Editing a nanobody against a bacterial DUF6883 protein

The surface covered by this nanobody belongs to a bacterial DUF6883 domain-containing protein. On one side, helices and loops present a mix of charged, polar and aromatic side chains. On the other, strands carry greasy residues flanked by charged ones. Structures and outcomes here were computed rather than measured, so every effect on binding is a prediction.

The target: MKVPYAERAFVDMNKLIGYCLNPQHSRGRHKARVFAAALGLTAEAAAELRDALLAAVCSCESAPAEVDQYGQRYTVDFLLRRGRQAAKIRSAWIILHEEDYPKLISCYVMREQDDEAT

The starting nanobody: EVQLVESGGGLVQAGGFLRLSCELRGSDFLIYAMAWFRQAPGKEREFVAGMGFKPKYAEFVKGRFTISRDNAKSTVYLQMSSLKPEDTAIYFCARSFDSDVSPDPEDYDYWGRGTQVTVSS

A model of the two together, with the target as the first chain:
Amino acid sequence: MKVPYAERAFVDMNKLIGYCLNPQHSRGRHKARVFAAALGLTAEAAAELRDALLAAVCSCESAPAEVDQYGQRYTVDFLLRRGRQAAKIRSAWIILHEEDYPKLISCYVMREQDDEAT
Amino acid sequence: EVQLVESGGGLVQAGGFLRLSCELRGSDFLIYAMAWFRQAPGKEREFVAGMGFKPKYAEFVKGRFTISRDNAKSTVYLQMSSLKPEDTAIYFCARSFDSDVSPDPEDYDYWGRGTQVTVSS
Repeated sequence: MKVPYAERAFVDMNKLIGYCLNPQHSRGRHKARVFAAALGLTAEAAAELRDALLAAVCSCESAPAEVDQYGQRYTVDFLLRRGRQAAKIRSAWIILHEEDYPKLISCYVMREQDDEAT
Repeated sequence: EVQLVESGGGLVQAGGFLRLSCELRGSDFLIYAMAWFRQAPGKEREFVAGMGFKPKYAEFVKGRFTISRDNAKSTVYLQMSSLKPEDTAIYFCARSFDSDVSPDPEDYDYWGRGTQVTVSS
């Protein structure tokens, strides 16, 4: 199934630049290192990553995850290509109960072990 | 611009109650972990309580404090009860880009100016 209201999805650019693609962030630097190594993708290309995430949430199949008292979560995995490089990206989204659009919670480059189904 | 505004500190007698408030402005509230840290004179900043999708508490809290949030006001509250003189500190609100609460102050990206809590014996 696809994420509801995906055409209204929101990605916080500050999270991409300051965390996911920030090699100086205490926890996010591990994500940033893998983005750079796998795709040559750094903070200067944050808008490209945002656009890829927004396209993926609209077009790709999602896996519903936990529902909590605040909203419904979804996982969207997709292939991102940059020149000769390609990598699988895991993105996590939430639709808050009082809202009608998905917001990006996190994203990172998947290891092959991470995408194995059991 | 992201801004954290603390309020609710003050002077209270031991055994008393205070409610701290932290309003987040200029950013999405619910998808980021928010936490309270405190710093007493001559001590390092230490984790008190945090709210991501669920609450976490430092061991010294021992059920005396409760963290909660009001999404409509973009505000996190720290309800403090059974206050002791050793709770005297500046209490800081912080926000992380992560949605999971961390006890490490290095994992927080935005900080408030702090609010003084003084507990007299």

Residues are numbered sequentially along each chain, not by an antibody scheme. A script chose the edits, all in the binder, and applied each trial to the running best, initially the starting design.

Trial 1 made D109Y in CDR3 and scored far below the start. Asp109 had hydrogen-bonded to the target's His25. With tyrosine there, the complex could not be modelled reliably, so the bulky ring's contacts were unknown.

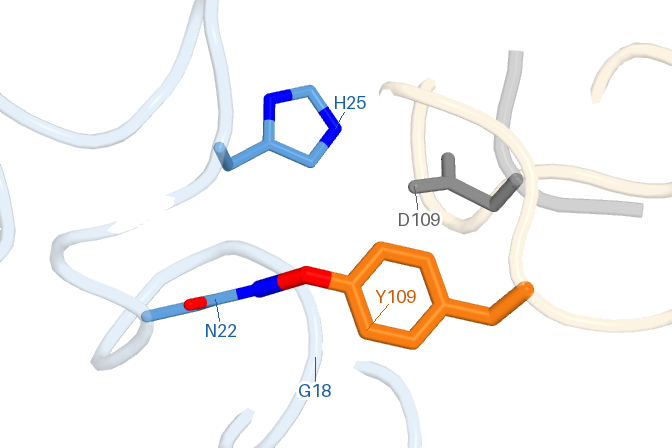
D109Y beside the target's Gly18, Asn22 and His25, with the old side chain gray, the new one orange and target residues blue. In every panel, a dashed line is a polar contact in that particular model; the text counts only contacts that most of the models share.

Y32Q, in CDR1, also put trial 2 far below the start. Tyr32 had hydrogen-bonded to Asp12 in a target loop. Glutamine can donate hydrogen bonds too, but may have lacked the ring's reach and rigidity. No dependable pose emerged.

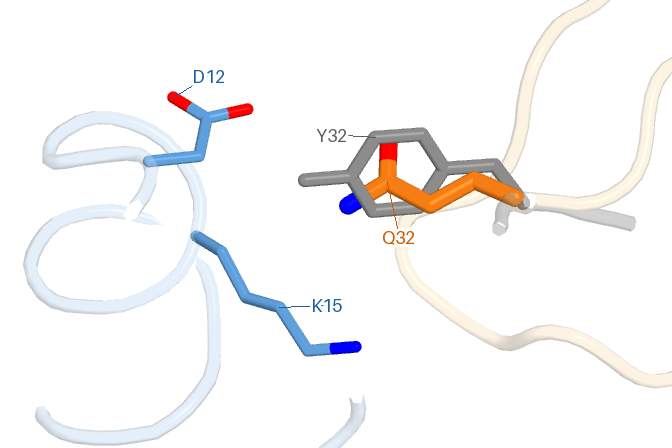
Y32Q with the target's Asp12 and Lys15.

Trial 3 combined F97K/S99D in CDR3 and fell far below the start. Phe97 had lain against the target's helical Asn14, Lys15, Gly18 and Tyr19, with a backbone hydrogen bond to Lys15, while Ser99 grazed the target's Ile105. A lysine near Lys15 might be repelled, and an aspartate would ill suit an isoleucine, but the variant's placement was uncertain and neither edit was tried alone.

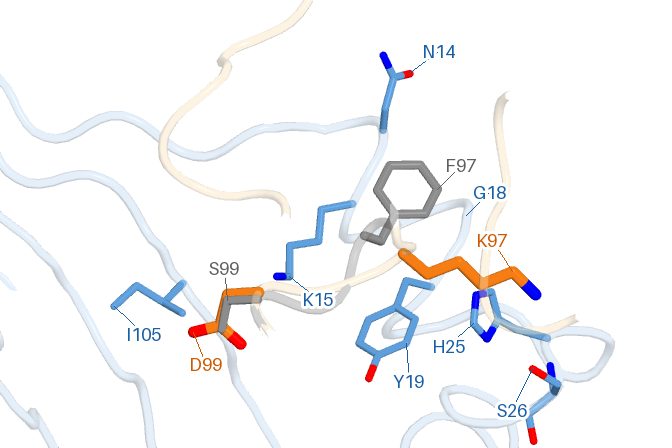
F97K/S99D laid onto the earlier pose, near the target's Asn14, Lys15, Tyr19 and Ile105.

Trial 4, I31E in CDR1, scored far below the start. Ile31 had rested against the target's Lys103. Glutamate looks like a natural partner for lysine, yet it gave no trustworthy pose. The site probably favored a nonpolar neighbor for the hydrocarbon part of the lysine's side chain.

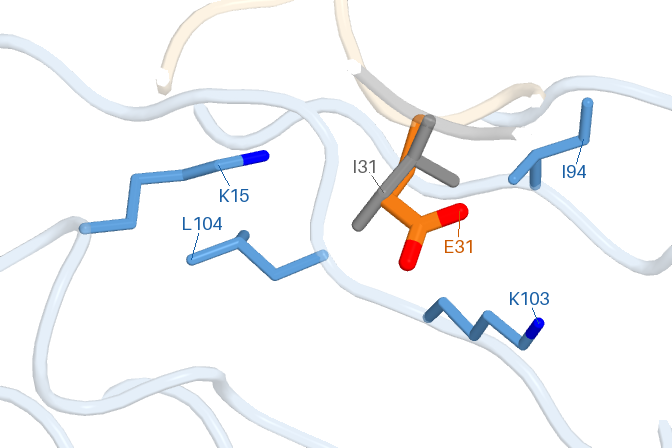
I31E with the target's Lys15, Ile94, Lys103 and Leu104.

In trial 5, F53E/D107E came in below the start. Phe53 in CDR2 had nestled against the target's Tyr70, Arg73 and Ile94. Asp107 in CDR3 had hydrogen-bonded to the target's Ser26 and formed a salt bridge with Arg27. One edit replaced a ring with a charge and the other lengthened an acid. Either could have cost the design its well-defined pose.

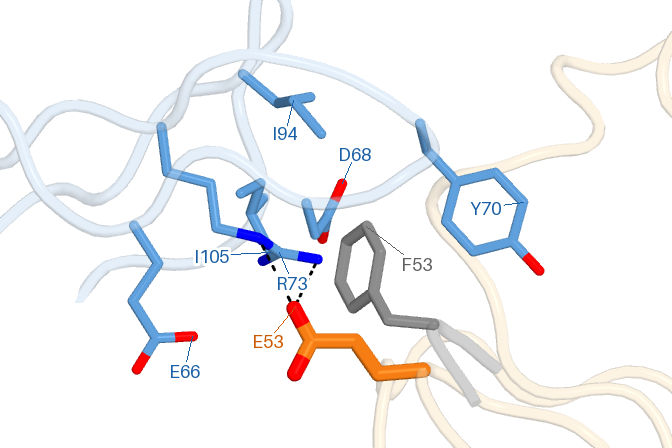
F53E among the target's Glu66, Asp68, Tyr70, Arg73 and Ile94.

F53Y/E106S, trial 6, scored level with the start and was not kept. The CDR2 ring stayed against the target's Arg73 but traded Tyr70 and Ile94 for Glu66 and Asp68, plausible company for a hydroxyl. The binder's Met51 picked up Tyr70, while framework Arg69 lost its hydrogen bond to it. In CDR3, Ser106 kept Glu106's backbone hydrogen bond to the target's Ser26, a bond that needs no particular side chain.

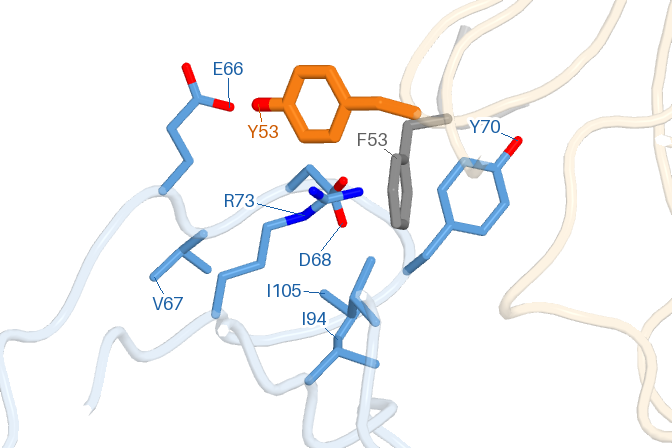
F53Y with the target's Glu66, Asp68, Tyr70, Arg73 and Ile94.

Trial 7 introduced L30V/F97P and scored above the start, becoming the running best. In CDR1, the shorter Val30 kept the target's Leu96 and let go of Tyr70. Pro97 gave up Asn14 but retained Gly18, Tyr19 and the backbone bond to Lys15. The binder's Ile31 now touched Lys15 and bonded to it through the backbone, and Asp28 reached the target's Phe10, although CDR3 lost some contacts with His25, Ser26 and Arg27. Smaller side chains may have let CDR1 settle closer, but the credit belonged to the pair.

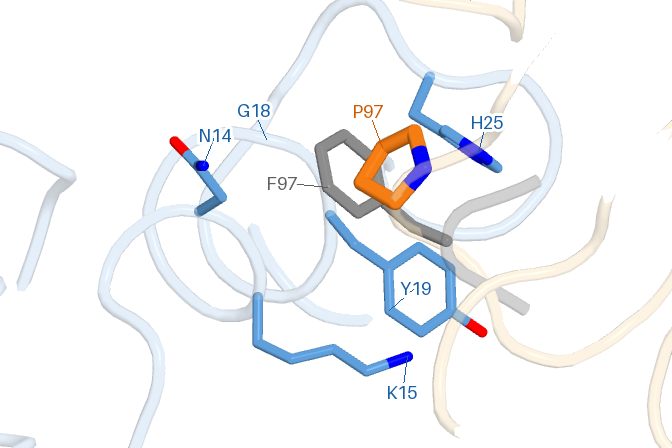
F97P with the target's Asn14, Lys15, Gly18 and Tyr19.

Trial 8, S99G/D107G in CDR3, scored below the running best. In that design, Ser99 had hydrogen-bonded to the target's Lys15, and Asp107 had touched His25 and bonded to Ser26 and its backbone. The glycines only brushed the target and probably loosened the loop. The binder shifted, its Phe53 leaving Ile94 and meeting Glu66, and a new hydrogen bond from its Ser96 to Arg27 evidently did not compensate.

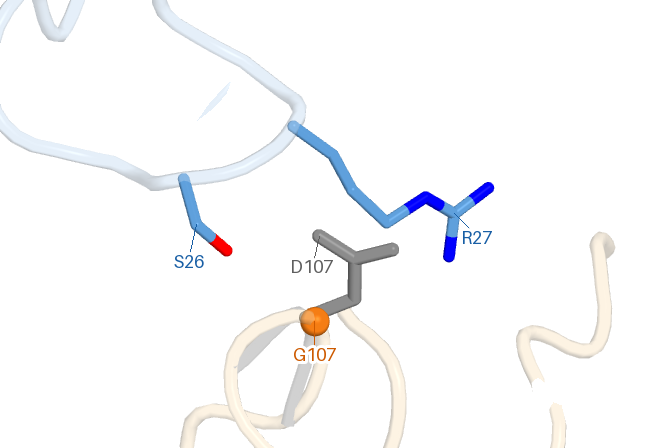
D107G near the target's Ser26 and Arg27, with the old binder laid onto the new pose.

With D98W in CDR3, trial 9 landed far below the running best. Asp98 had sat against the target's Tyr19 and His25 and made a salt bridge with Arg27. Tryptophan removed the charge and added bulk that the spot probably could not hold, and no reliable pose was found.

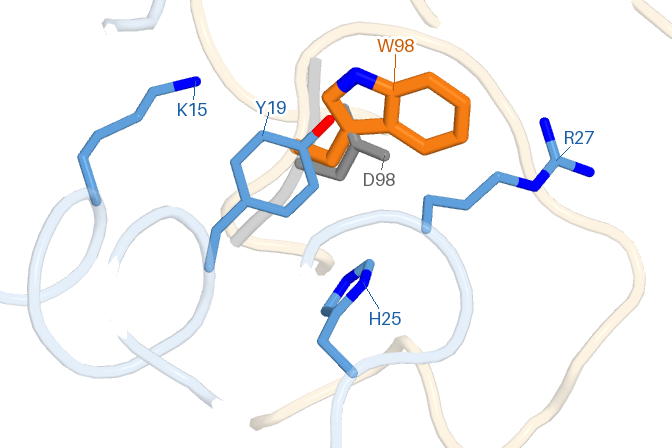
D98W with the target's Tyr19, His25 and Arg27.

Trial 10 tried I31E/S102E and scored far below the running best. Ile31 by now lay against both Lys15 and Lys103 of the target, whereas Ser102 in CDR3 only skimmed Arg27. Both glutamates had positive partners on offer, yet the binder could not be placed with confidence. Given trial 4, I31E was the likelier cause.

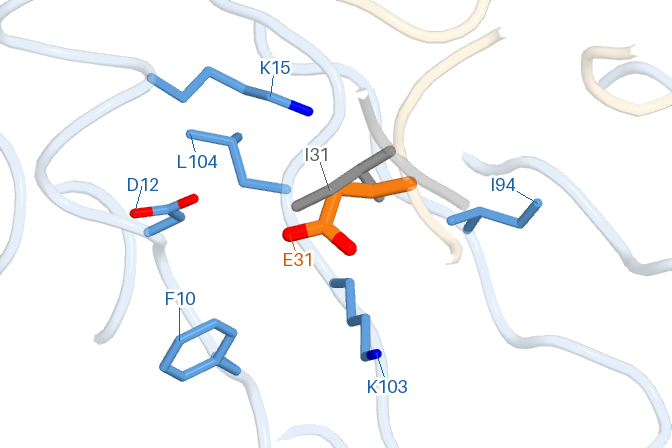
I31E with the target's Asp12, Lys15, Ile94 and Lys103.

P97D lifted trial 11 above the running best and was carried forward. Asp97 left the target's Gly18, kept Tyr19 and the backbone bond to Lys15, and added a hydrogen bond to Asn14. The binder's Tyr32 also bonded to Asn14 and its Lys54 formed a salt bridge with Glu66, while Ser99 lost its bond to Lys15. Because the edit came alone, the gain could be assigned to it. A small acid plausibly suited this polar, lysine-bearing helix.

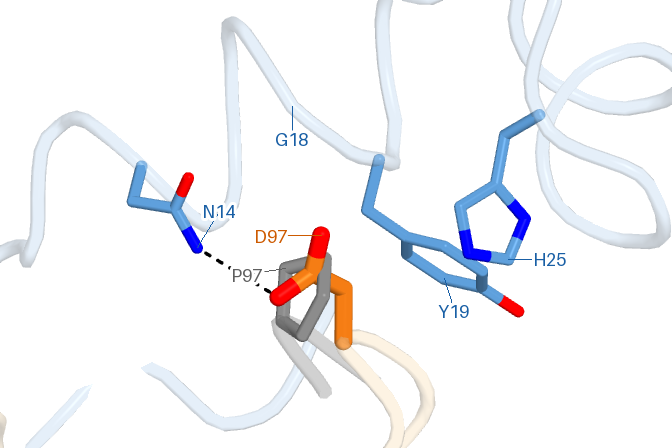
P97D with the target's Asn14, Gly18, Tyr19 and His25.

Trial 12 paired S102F/D109Y in CDR3, scored above the running best and replaced it. Phe102 lay against the target's Arg27, which serine had hardly reached, and aromatic rings pair well with arginine's flat, charged end. Tyr109 exchanged aspartate's hydrogen bond to His25 for close packing against it, and bonded to the backbone of Ser26. Asp97 moved its hydrogen bond from Asn14 to His25, and Val30 reached Ile94, while Asp98 lost its salt bridge. D109Y had fared badly alone in trial 1, so its effect apparently depended on Phe102, the earlier edits or both.

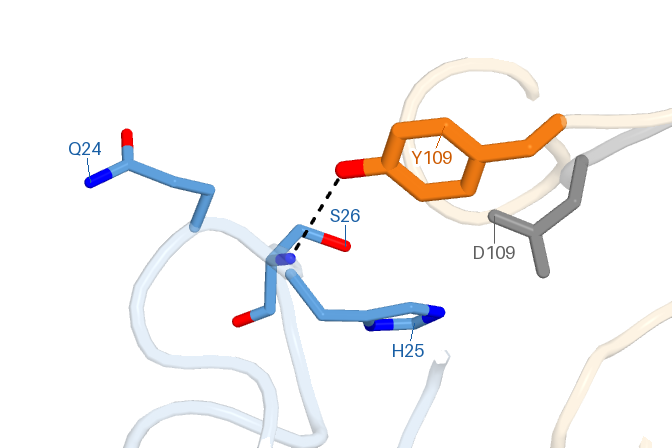
D109Y with the target's Gln24, His25 and Ser26.

Trial 13, F102Y/Y109D, dropped below the running best. Tyr102 still met the target's Arg27. Asp109 recovered its hydrogen bond to His25 but lost the ring's packing and the bond to Ser26, and Asp97 swung back from His25 to Asn14. The contacts pointed to position 109, though the extra hydroxyl at 102 could not be ruled out.

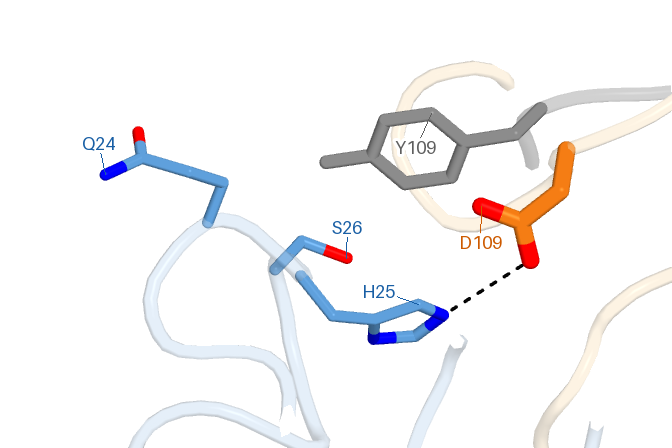
Y109D with the target's Gln24, His25 and Ser26.

S99V/Y109F left trial 14 far below the running best. Phe109 stayed against the target's His25 but, lacking a hydroxyl, made no bond to the Ser26 backbone. Val99 pressed against the target's Ile105, which serine had only grazed, and Val30 lost Ile94. The missing bond, a branched residue crowding the loop, or both may have been responsible.

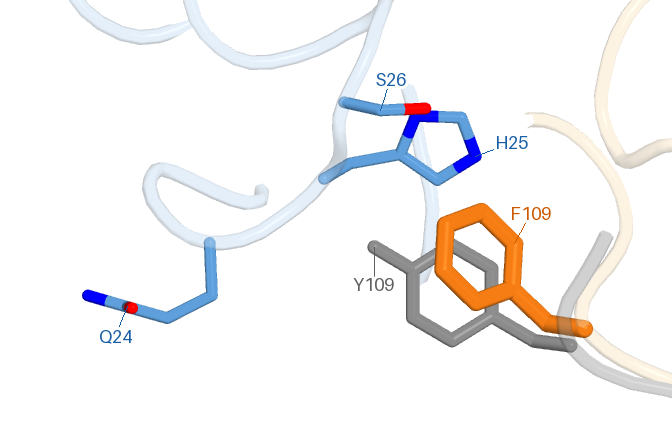
Y109F with the target's Gln24, His25 and Ser26.

Trial 15 made D98E and scored far below the running best. Glu98 kept aspartate's packing and hydrogen bond with the target's Tyr19, and even added a salt bridge to Arg27. These contacts did not explain the drop. Together with trial 9, the result suggested little tolerance for anything larger than aspartate here.

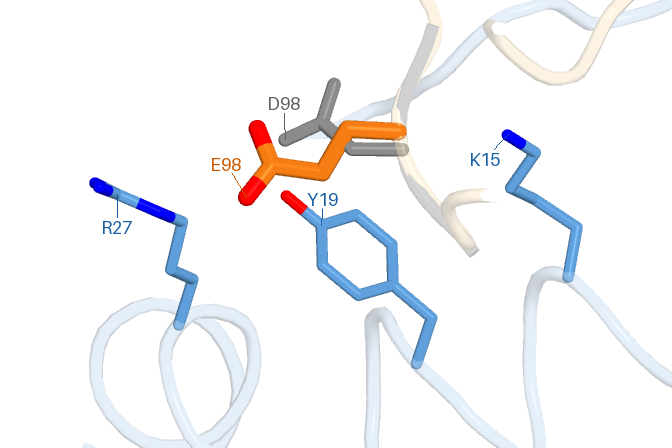
D98E with the target's Lys15, Tyr19 and Arg27.

In trial 16, F102S/D107I came out far below the running best. Phe102 and Asp107 had both touched the target's Arg27, with Asp107 supplying a salt bridge and a hydrogen bond to Ser26. Serine offered no ring and isoleucine no charge. The pose became uncertain, perhaps because Arg27 lost both partners at once.

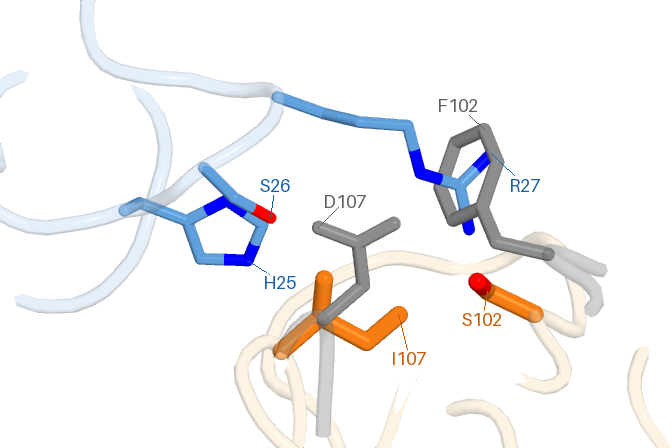
F102S/D107I with the target's His25, Ser26 and Arg27.

The overall best was the design from trial 12, carrying L30V/F97D/S102F/D109Y. It scored far above the start, with a confidently predicted interface.

Its sequence: EVQLVESGGGLVQAGGFLRLSCELRGSDFVIYAMAWFRQAPGKEREFVAGMGFKPKYAEFVKGRFTISRDNAKSTVYLQMSSLKPEDTAIYFCARSDDSDVFPDPEDYYYWGRGTQVTVSS

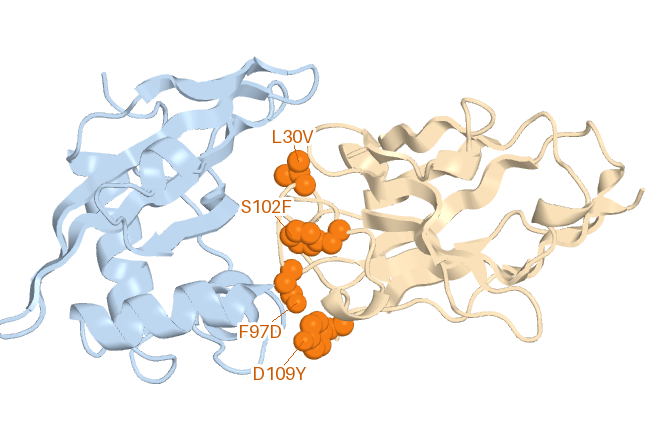
The final complex, with the target pale blue, the binder pale orange and side chains that differ from the start as orange spheres.

Against the target's strands, the predictions favor mostly nonpolar side chains: Val30 on Ile94 and Leu96, Ile31 between Lys15 and Lys103, and a ring at 53 beside Arg73, either phenylalanine or tyrosine. The binder's Asp28 paired with Lys103 and its Arg69 touched Tyr70, though neither was edited.

Across the target's helices and loops, they favor short acids and aromatic rings: Tyr32 at Asp12, Asp97 and Asp98 around Tyr19, and Asp107 at Ser26 and Arg27. Phe102 on Arg27 and Tyr109 on His25 are supported as a pair, in the company of the other retained edits.

The predictions argue against glutamate at 31, glutamine at 32 and larger residues at 98. Replacing Ser99 or Asp107 also went with lower scores, though always alongside another edit. Above all, they favor a side chain that fits its spot over one that merely offers the opposite charge.